# Shaping a nanobody against a lipoprotein carrier

A phenylalanine on a loop of our target sits ringed by side chains from the starting nanobody. Nearby, the nanobody's CDR3 reaches onto strands lined with aromatic and aliphatic residues. The target is the outer-membrane lipoprotein carrier protein from Pseudomonadota. All structures and binding effects here are computed, not measured in a laboratory.

Target sequence: MNRTLRSHGRSWPGLARWFGGCVLALTLTTAPDALAGVRAQLEAFAEGLDSLTGRFEQITVDETGRVVEEASGRLEYLAPNRFRWDYEVPFPQQIVADGERLWHYDESLEQVTVRPQPAPEQSPLLVMMQPELLERYYRLAADDERSVLEFVPLDESADFERARLHFDDGVPGRLEFTDSFGQQTRIELLSLQRNPGLPADRFSFEVPDGIDLLEGY

Starting nanobody: QVQLQESGGGLVQAGGSLRLSCAASGRTSGIEYGGWFRQAPGTEREFVAAIRRSGGRTYYADSVKGRFTISIDKAKNTVYLQMNSLKPEDTAVYYCAAFWLMPLFGDQYYWGQGTQVTVSS

Predicted starting complex, target first:
């Protein structure tokens, strides 16, 4: 699906300061070891990752800076492509990817939608768990001093323009991205636990009795 | 199932106007956006305009800003696209869409079957 984002105001003013200093090499200067760079931190986090649990806090603002959504809840992941994203506040919703289909249950609307699960490389959630997808499908820019990995989809039709993954001591702490209408979402990732042992049936979804089911494309 | 039916396409001379309609039927509760996309021969489908059902905020592709206006009649569950000052490059099949923006998980769309708009020079 191709997207044109030109109808949105840009939320990315160039605030980067000009660093006009030319660094002449000083032969006696030693640099710190860069082995703990942000790309290495992501690879270490993803190595041997079979499952993940945690909480999230999400805020979305429009291109004018107005808050349009605040939400929080729980997340669960089972490698390679199953996840559960349970919105608890303000209104319960369940997003369940079972490896073949993506289920969305809005409890207050008493409605379930289902569609084929998008390819893993199209999901900023899944690519952060699988660095090989980032290397293959994204342009990456690492800012090791701020512990931020920026990734921009190579596919111009992607559902987001760019994302930033912030690390705290080797653990993903925040994911930020801009959607196709210029809304900016920040997701704080909290209390992450690697490999807690999750049964696969956590990622199966059954439509509750009496709930409308809408199939998407 | 959500069913979307477009109408209002046709042949028009450059500089003219058309009004497209998209009537939604079936289970429409919870749909976040109504919108229009278009596809010219040999190209990929591209965004034209959208309106959020709650609050009525509108979005437009740069190529149509100032010429096209999207609106919604909630009582009739119908989304309209008023297209003014049409140009030959607006020639395309226009698709109605009902959708959610879910970029973390992938955006979700329901599509109409399309209506042809042809703008002659």
């Amino acid at each position: 699906m191709n997207r044109t984002l030109r109808s949105h105001g840009r939320s990315w003013p160039g605030l980067a300061r000009w660093f006009g200093g030319c660094v002449l090499a000083l032969t006696l200067t030693t640099a710190p070891d860069a082995l703990a760079g942000v790309r290495a931190q992501l690879e270490a986090f993803a190595e041997g990752l079979d499952s993940l649990t945690g909480r999230f806090e999400q805020i979305t603002v429009d291109e004018t800076g107005r808050v349009v959504e605040e939400a929080s809840g729980r997340l669960e992941y089972l490698a390679p492509n199953r996840f559960r994203w349970d919105y608890e506040v303000p209104f319960p919703q369940q997003i369940v990817a079972d490896g073949e289909r993506l289920w969305h249950y809005d409890e207050s609307l008493e409605q379930v939608t289902v569609r084929p699960q998008p390819a893993p490389e199209q999901s900023p959630l899944l690519v952060m768990m699988q660095p090989e997808l980032l290397e293959r499908y994204y342009r990456l820019a690492a800012d090791d001093e701020r512990s931020v990995l920026e990734f921009v989809p190579l596919d111009e039709s992607a559902d987001f323009e760019r994302a930033r993954l912030h690390f705290d001591d080797g653990v993903p702490g925040r994911l930020e991205f801009t959607d196709s209408f210029g809304q900016q979402t920040r997701i704080e990732l909290l209390s992450l636990q690697r490999n807690p042992g999750l049964p696969a049936d956590r990622f199966s979804f059954e439509v509750p009795d009496g709930i409308d089911l809408l199939e998407g494309y | 199932q959500v069913q979307l039916q477009e109408s209002g396409g046709g042949l028009v001379q450059a500089g003219g106007s058309l009004r497209l309609s998209c009537a939604a039927s079936g289970r429409t509760s919870g749909i976040e956006y109504g919108g229009w996309f278009r596809q010219a021969p040999g190209t990929e489908r591209e965004f034209v305009a959208a309106i959020r059902r709650s609050g009525g905020r509108t979005y437009y592709a740069d190529s149509v800003k100032g010429r096209f206006t999207i609106s919604i009649d909630k009582a009739k569950n119908t989304v309209y696209l008023q297209m003014n000052s049409l140009k030959p490059e607006d020639t395309a099949v226009y698709y109605c869409a009902a959708f959610w923006l879910m970029p973390l998980f992938g955006d979700q769309y329901y599509w109409g079957q399309g209506t042809q708009v042809t703008v002659s020079s």

Numbering runs sequentially along each chain, without an antibody scheme. Each trial makes its swaps in the parent, the best design so far.

## 1. Y109D

Is Y109D predicted to improve on the parent? No, it is a large step backward.

The binder's Y109, in CDR3, only grazes the target's Y217, yet with aspartate no reliable pose emerges. So light a contact does not explain the loss; perhaps the tyrosine supports the loop's own shape.

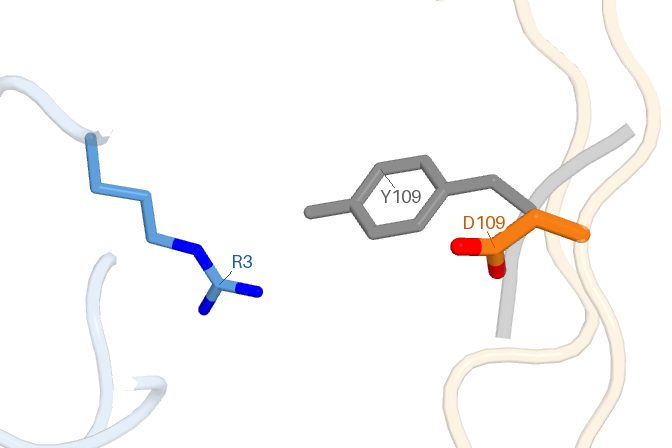
Y109D overlaid on the parent's pose near target R3, with the old side chain gray, the new one orange and target residues blue. These views use one predicted model apiece and draw its polar contacts as dashes; only those that persist from model to model count as bonds in the text.

## 2. F105K

Is F105K tolerated without loss of predicted affinity? No, a great deal is lost.

The binder's F105, in CDR3, nestles against the target's F83, W85, Y87 and I95. Lysine leaves the complex without a convincing pose, probably because burying a charge among these nonpolar groups is costly.

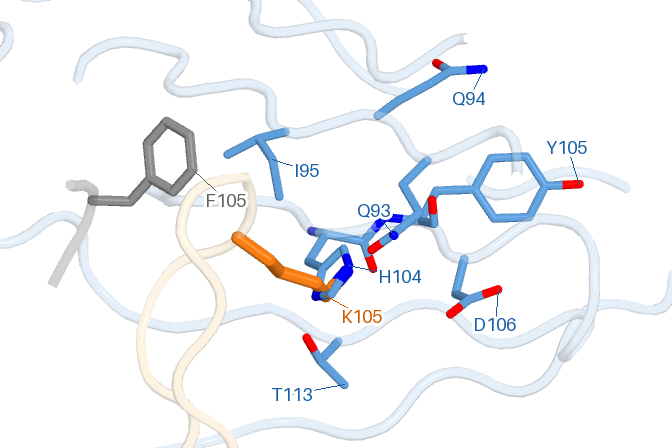
F105K overlaid on the parent's pose, with target residues including Q93, I95 and H104.

## 3. Y109W

Is the predicted effect of Y109W enhancing, neutral or detrimental? Strongly detrimental.

Tryptophan keeps an aromatic ring where the binder's tyrosine brushes target Y217, but the pose again becomes uncertain. Aromatic character alone is apparently not enough.

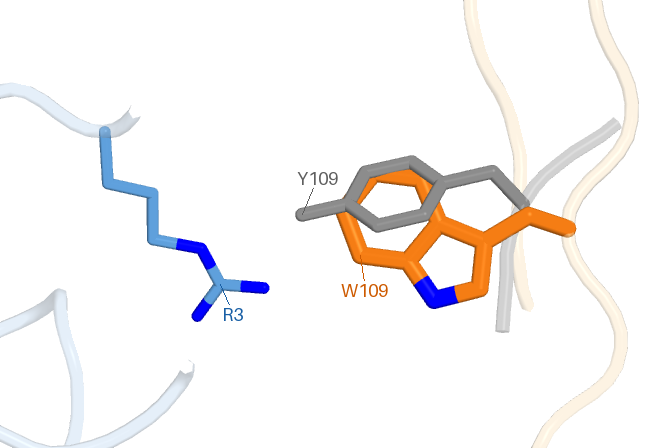
Y109W overlaid on the parent's pose, near target R3.

## 4. F99N

Does F99N beat the parent in modelled binding? No, it falls far behind.

The binder's F99, in CDR3, joins its Y33, F47, A50, Y59 and L101 around F181, the target's loop phenylalanine. With small, polar asparagine, no dependable pose is found, which suggests that this enclosure needs the ring.

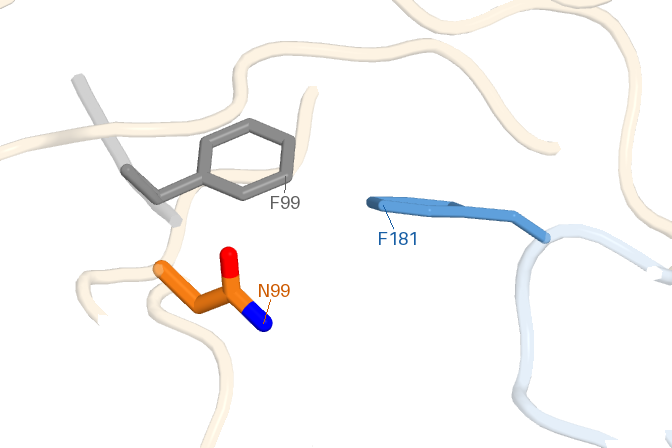
F99N beside target F181.

## 5. F99R

Does predicted affinity survive F99R? No, it drops sharply.

Arginine restores bulk, but it offers target F181 a charged group in place of a benzene ring, and the pose is again unreliable. Size alone seems a poor substitute.

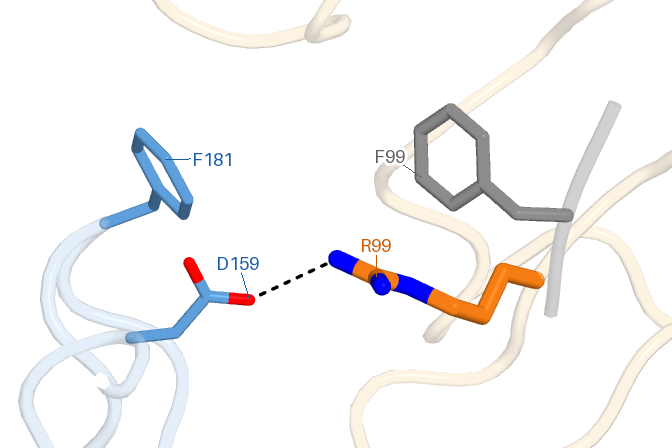
F99R with target D159 and F181.

## 6. L101F/G106L

How should we class the modelled effect of L101F/G106L? As severely detrimental.

In the parent's CDR3, L101 rests on target F181, and the backbone of G106 hydrogen-bonds to target R115. The variant has no trustworthy pose. Phenylalanine might crowd the enclosure, or leucine might strain a turn that suits glycine, but we cannot assign the blame to either.

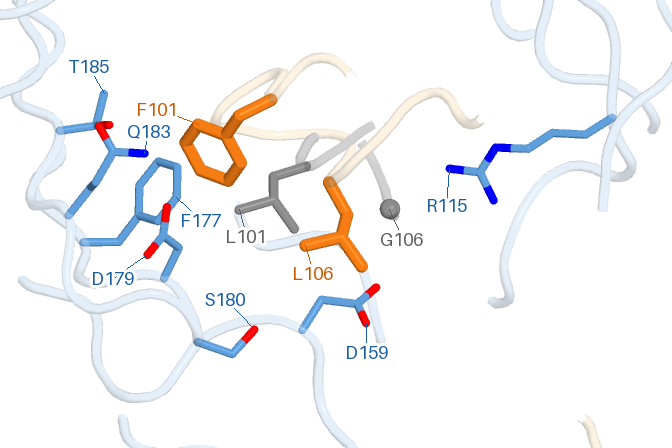
L101F/G106L with target residues including R115, F177 and D179.

## 7. R57V

Is R57V expected to bind better than the parent? No, it is a step backward.

The binder's R57, in CDR2, forms a salt bridge with target E63. Short, uncharged valine gives that up and merely brushes target D62, while binder P103 loses contact with target D159. The missing charge pair is the likeliest cause.

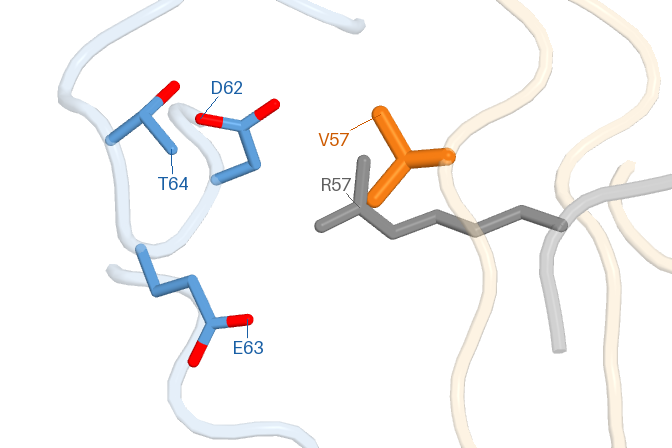
R57V with target D62, E63 and T64.

## 8. Y59R

Can the binder take Y59R and keep its predicted affinity? No, the loss is large.

The binder's Y59, in CDR2, lies against target F181. With arginine the pose cannot be placed with confidence, plausibly because the enclosure loses an aromatic wall.

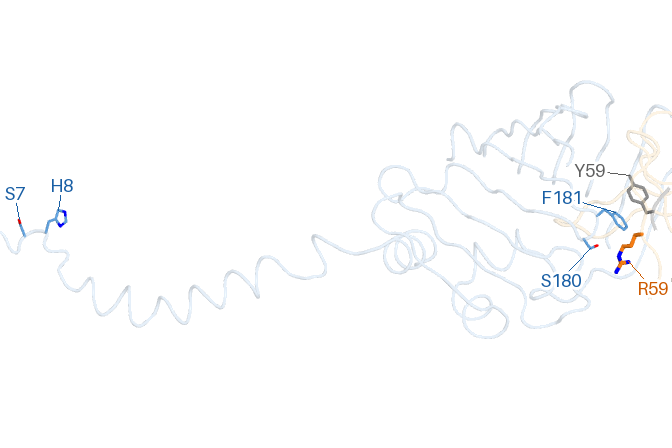
Y59R with target residues including S180 and F181.

## 9. W100R

Does W100R enhance predicted affinity, leave it alone or harm it? It enhances it.

In CDR3, tryptophan leans on target T113, whereas arginine only skims the target's Q93, H104 and D106. Elsewhere, binder Q108 now packs against T113, and binder Y109 gains a backbone-to-backbone hydrogen bond with target Y217. A flexible, charged side chain may suit this polar patch and let its neighbors settle. W100R is carried forward.

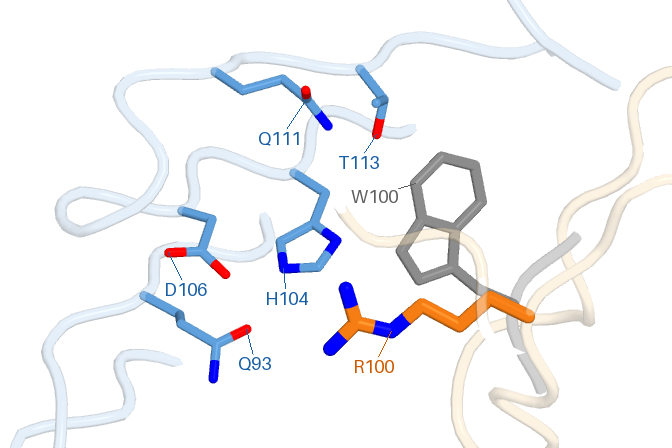
W100R with target Q93, H104, D106, Q111 and T113.

## 10. Y109N

Is Y109N a predicted improvement on this new parent? No, it is much worse.

Asparagine could in principle keep the binder's backbone hydrogen bond to target Y217, yet no credible pose results. Aspartate, tryptophan and asparagine all fare badly here, so tyrosine may have a structural role that the contacts do not reveal.

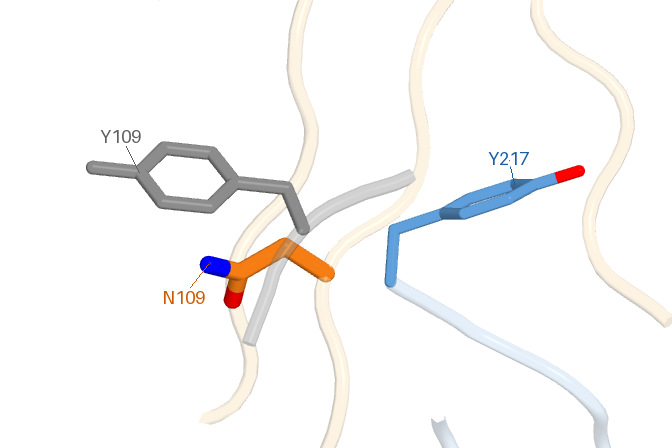
Y109N overlaid on the parent's pose, beside target Y217.

## 11. L101K

Is L101K tolerated without loss of modelled affinity? Yes, and it even improves.

The parent's L101 touches the target's D179 and F181. Lysine keeps both contacts and adds a salt bridge to D179: its hydrocarbon stem can stand in for leucine while its tip meets the acid. Binder R100 also gains a salt bridge with target D106, and binder P103 trades target D159 and D179 for T185. The new charge pairs probably account for the gain, and L101K joins W100R in the parent.

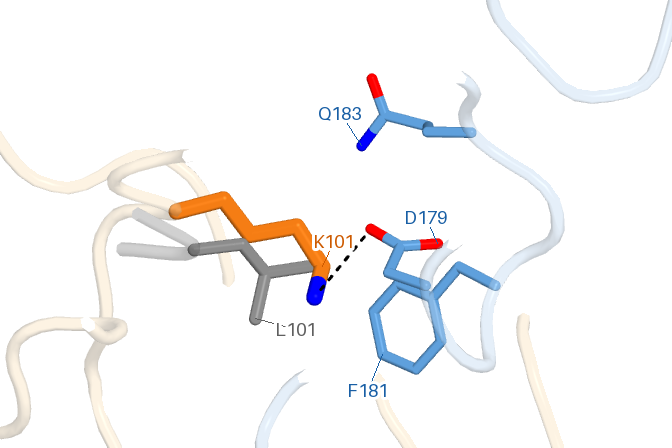
L101K with target D179, F181 and Q183.

## 12. Y59Q

Is Y59Q enhancing, neutral or detrimental to computed affinity? Heavily detrimental.

In this parent, Y59 both packs against target F181 and hydrogen-bonds to target E63. Glutamine keeps only the packing. Binder F47 also loses F181 and binder F105 loses target Y87, although binder S29 and R100 pick up target L109 and H104, respectively. Taken with Y59R, this suggests that a long polar side chain cannot replace tyrosine's ring and hydroxyl.

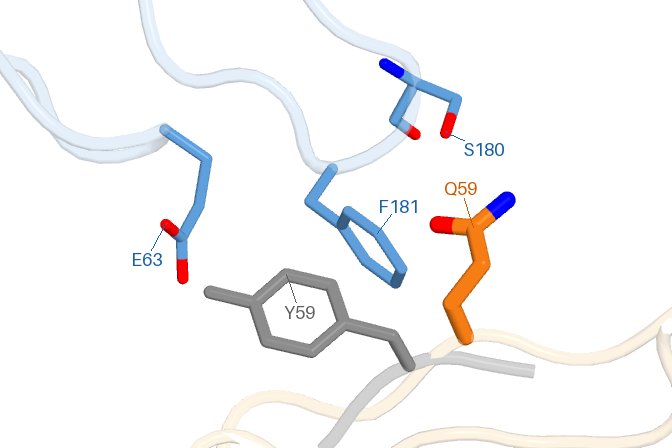
Y59Q with target E63, S180 and F181.

## 13. F99V

Does F99V improve predicted binding? No, it is a major setback.

Valine is nonpolar, but it makes no lasting contact with the target, and the binder adopts a different pose. Alongside asparagine and arginine, it points to a need for a large, nonpolar ring against target F181.

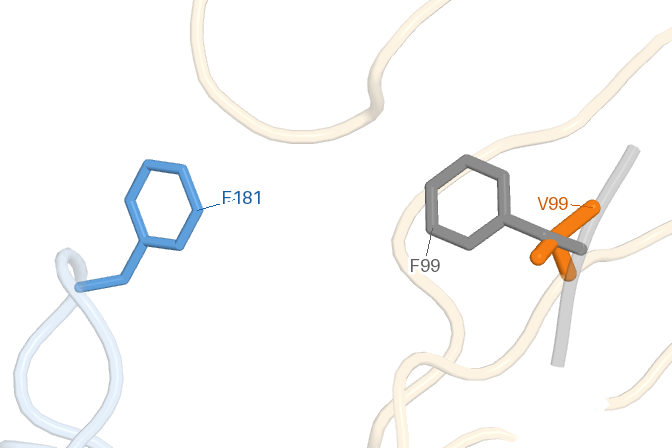
F99V beside target F181.

## 14. F105S

Is modelled affinity preserved with F105S? No, it falls.

Serine keeps target F83 and touches L102, but gives up W85, Y87 and I95. Binder R100 gains a hydrogen bond to target Q93 and contact with H104, evidently too little to compensate. Unlike lysine, serine still allows a pose, perhaps because underfilling a hydrophobic pocket costs less than putting a charge in it.

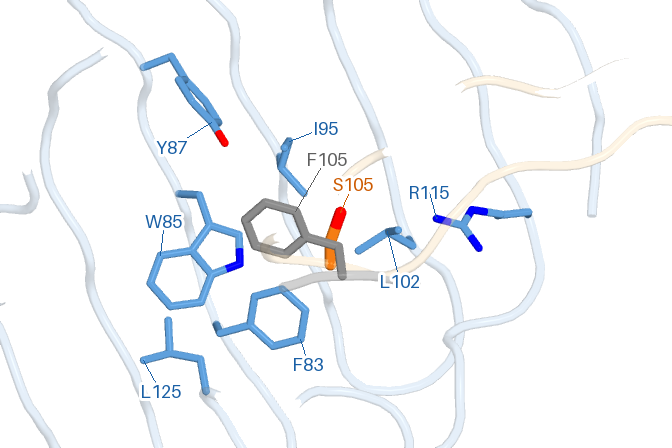
F105S with target residues including F83, W85, Y87, I95 and L102.

## 15. R57K

Which way does R57K move predicted affinity? Neither way; it is about neutral.

Lysine loses arginine's packing against target E63 but keeps the salt bridge. Set beside R57V, this suggests that a positive charge on a long side chain is what matters. The parent keeps its arginine.

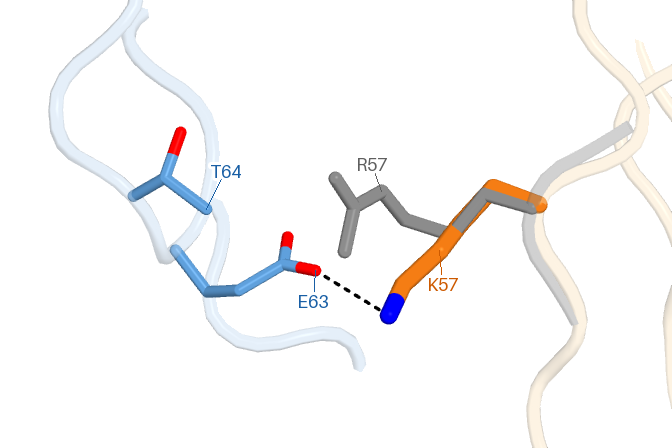
R57K with target E63 and T64.

## 16. R27W

Is R27W an advance on the parent in predicted binding? No, it loses ground.

The binder's R27, in CDR1, forms a salt bridge with target D212, hydrogen-bonds to the backbone of target L109 and lies against D212 and L214. Tryptophan holds no steady contact, and the bridge between binder R100 and target D106 also disappears. This patch seems to reward arginine's charge and hydrogen bonding over aromatic bulk.

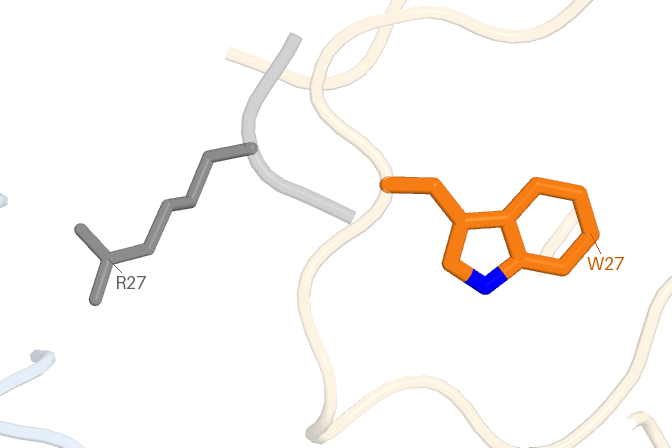
R27W, with the parent overlaid on the variant's pose and no target residue near enough to draw.

## 17. G30M

Is G30M accepted with no cost in predicted affinity? No, some is lost.

The binder's G30, in CDR1, scarcely reaches the target's L109 and Q111. Methionine packs against both, as well as H104 and T113, and binder R27 gains contact with Q111. These added contacts do not explain the decline. Possibly the loop needs glycine's backbone freedom.

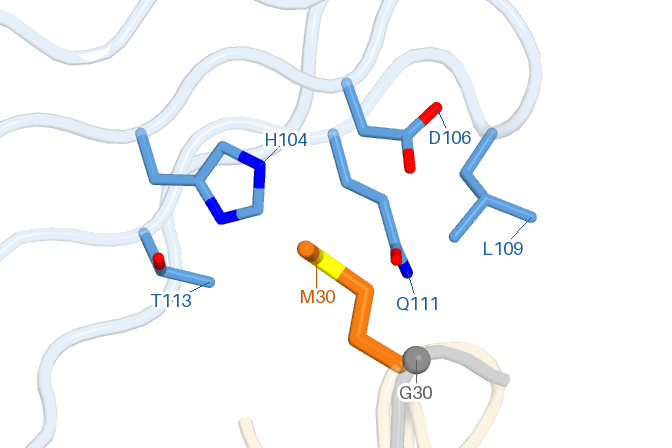
G30M with target H104, D106, L109, Q111 and T113.

## 18. L104P/Q108L

Is the predicted effect of L104P/Q108L enhancing, neutral or detrimental? Enhancing.

Both swaps lie in CDR3. Proline keeps the packing of binder L104 against target W85, F177 and I187, and adds L125, which this parent does not reach from that position. Leucine gives up the hydrogen bond from binder Q108 to target T113, but still lies against T113 and R115 and now touches G216. Binder R27 also gains a hydrogen bond to target Q111, and binder Y110 gains contact with L214.

Proline may stiffen the loop, and leucine may give a better nonpolar fit. Neither is tried alone, so the credit goes to the pair, and both are kept.

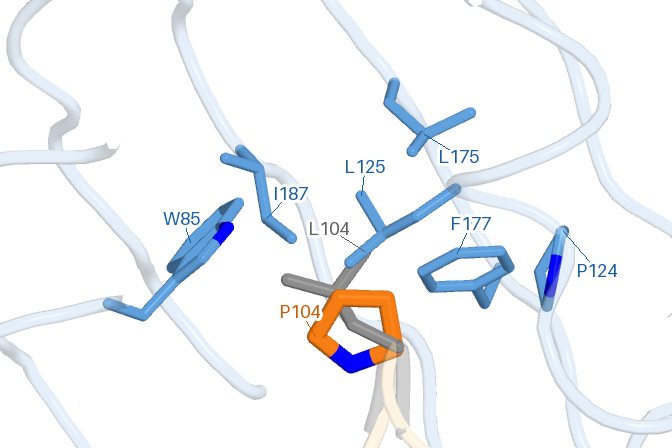
L104P with target residues including W85, L125, F177 and I187.

## What the target wants

The best design overall carries W100R/L101K/L104P/Q108L. It is predicted to bind far better than the start, with a confidently modelled interface.

Final nanobody: QVQLQESGGGLVQAGGSLRLSCAASGRTSGIEYGGWFRQAPGTEREFVAAIRRSGGRTYYADSVKGRFTISIDKAKNTVYLQMNSLKPEDTAVYYCAAFRKMPPFGDLYYWGQGTQVTVSS

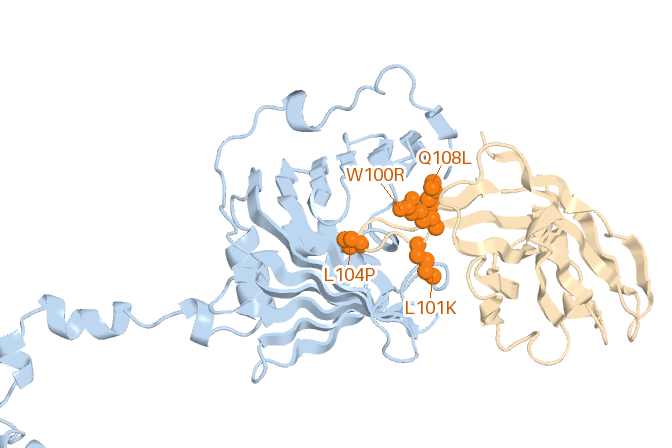
The final complex, with the target pale blue, the binder pale orange and side chains that differ from the start as orange spheres.

The predictions favor two hydrophobic anchors. One encloses target F181, with phenylalanine at binder position 99 and tyrosine at 59, accompanied by the untested Y33, F47 and A50. The other sets binder F105 against target F83, W85, Y87, I95 and L125, with P104 beside it against W85, L125, F177 and I187. Proline at 104 is favored together with leucine at 108, which covers target T113 and R115.

Around these anchors, the predictions favor long, positive side chains facing the target's acids: binder R27 with D212, arginine or lysine at 57 with E63, R100 with D106, and K101 with D179.

They argue against small, polar or charged replacements at binder positions 59, 99 and 105, and against removing the charge at 27 or 57. They also favor keeping binder Y109 and G30, although the contacts do not show why. Extra bulk is no virtue in itself: methionine at 30 touches more of this target and is still predicted to bind less well.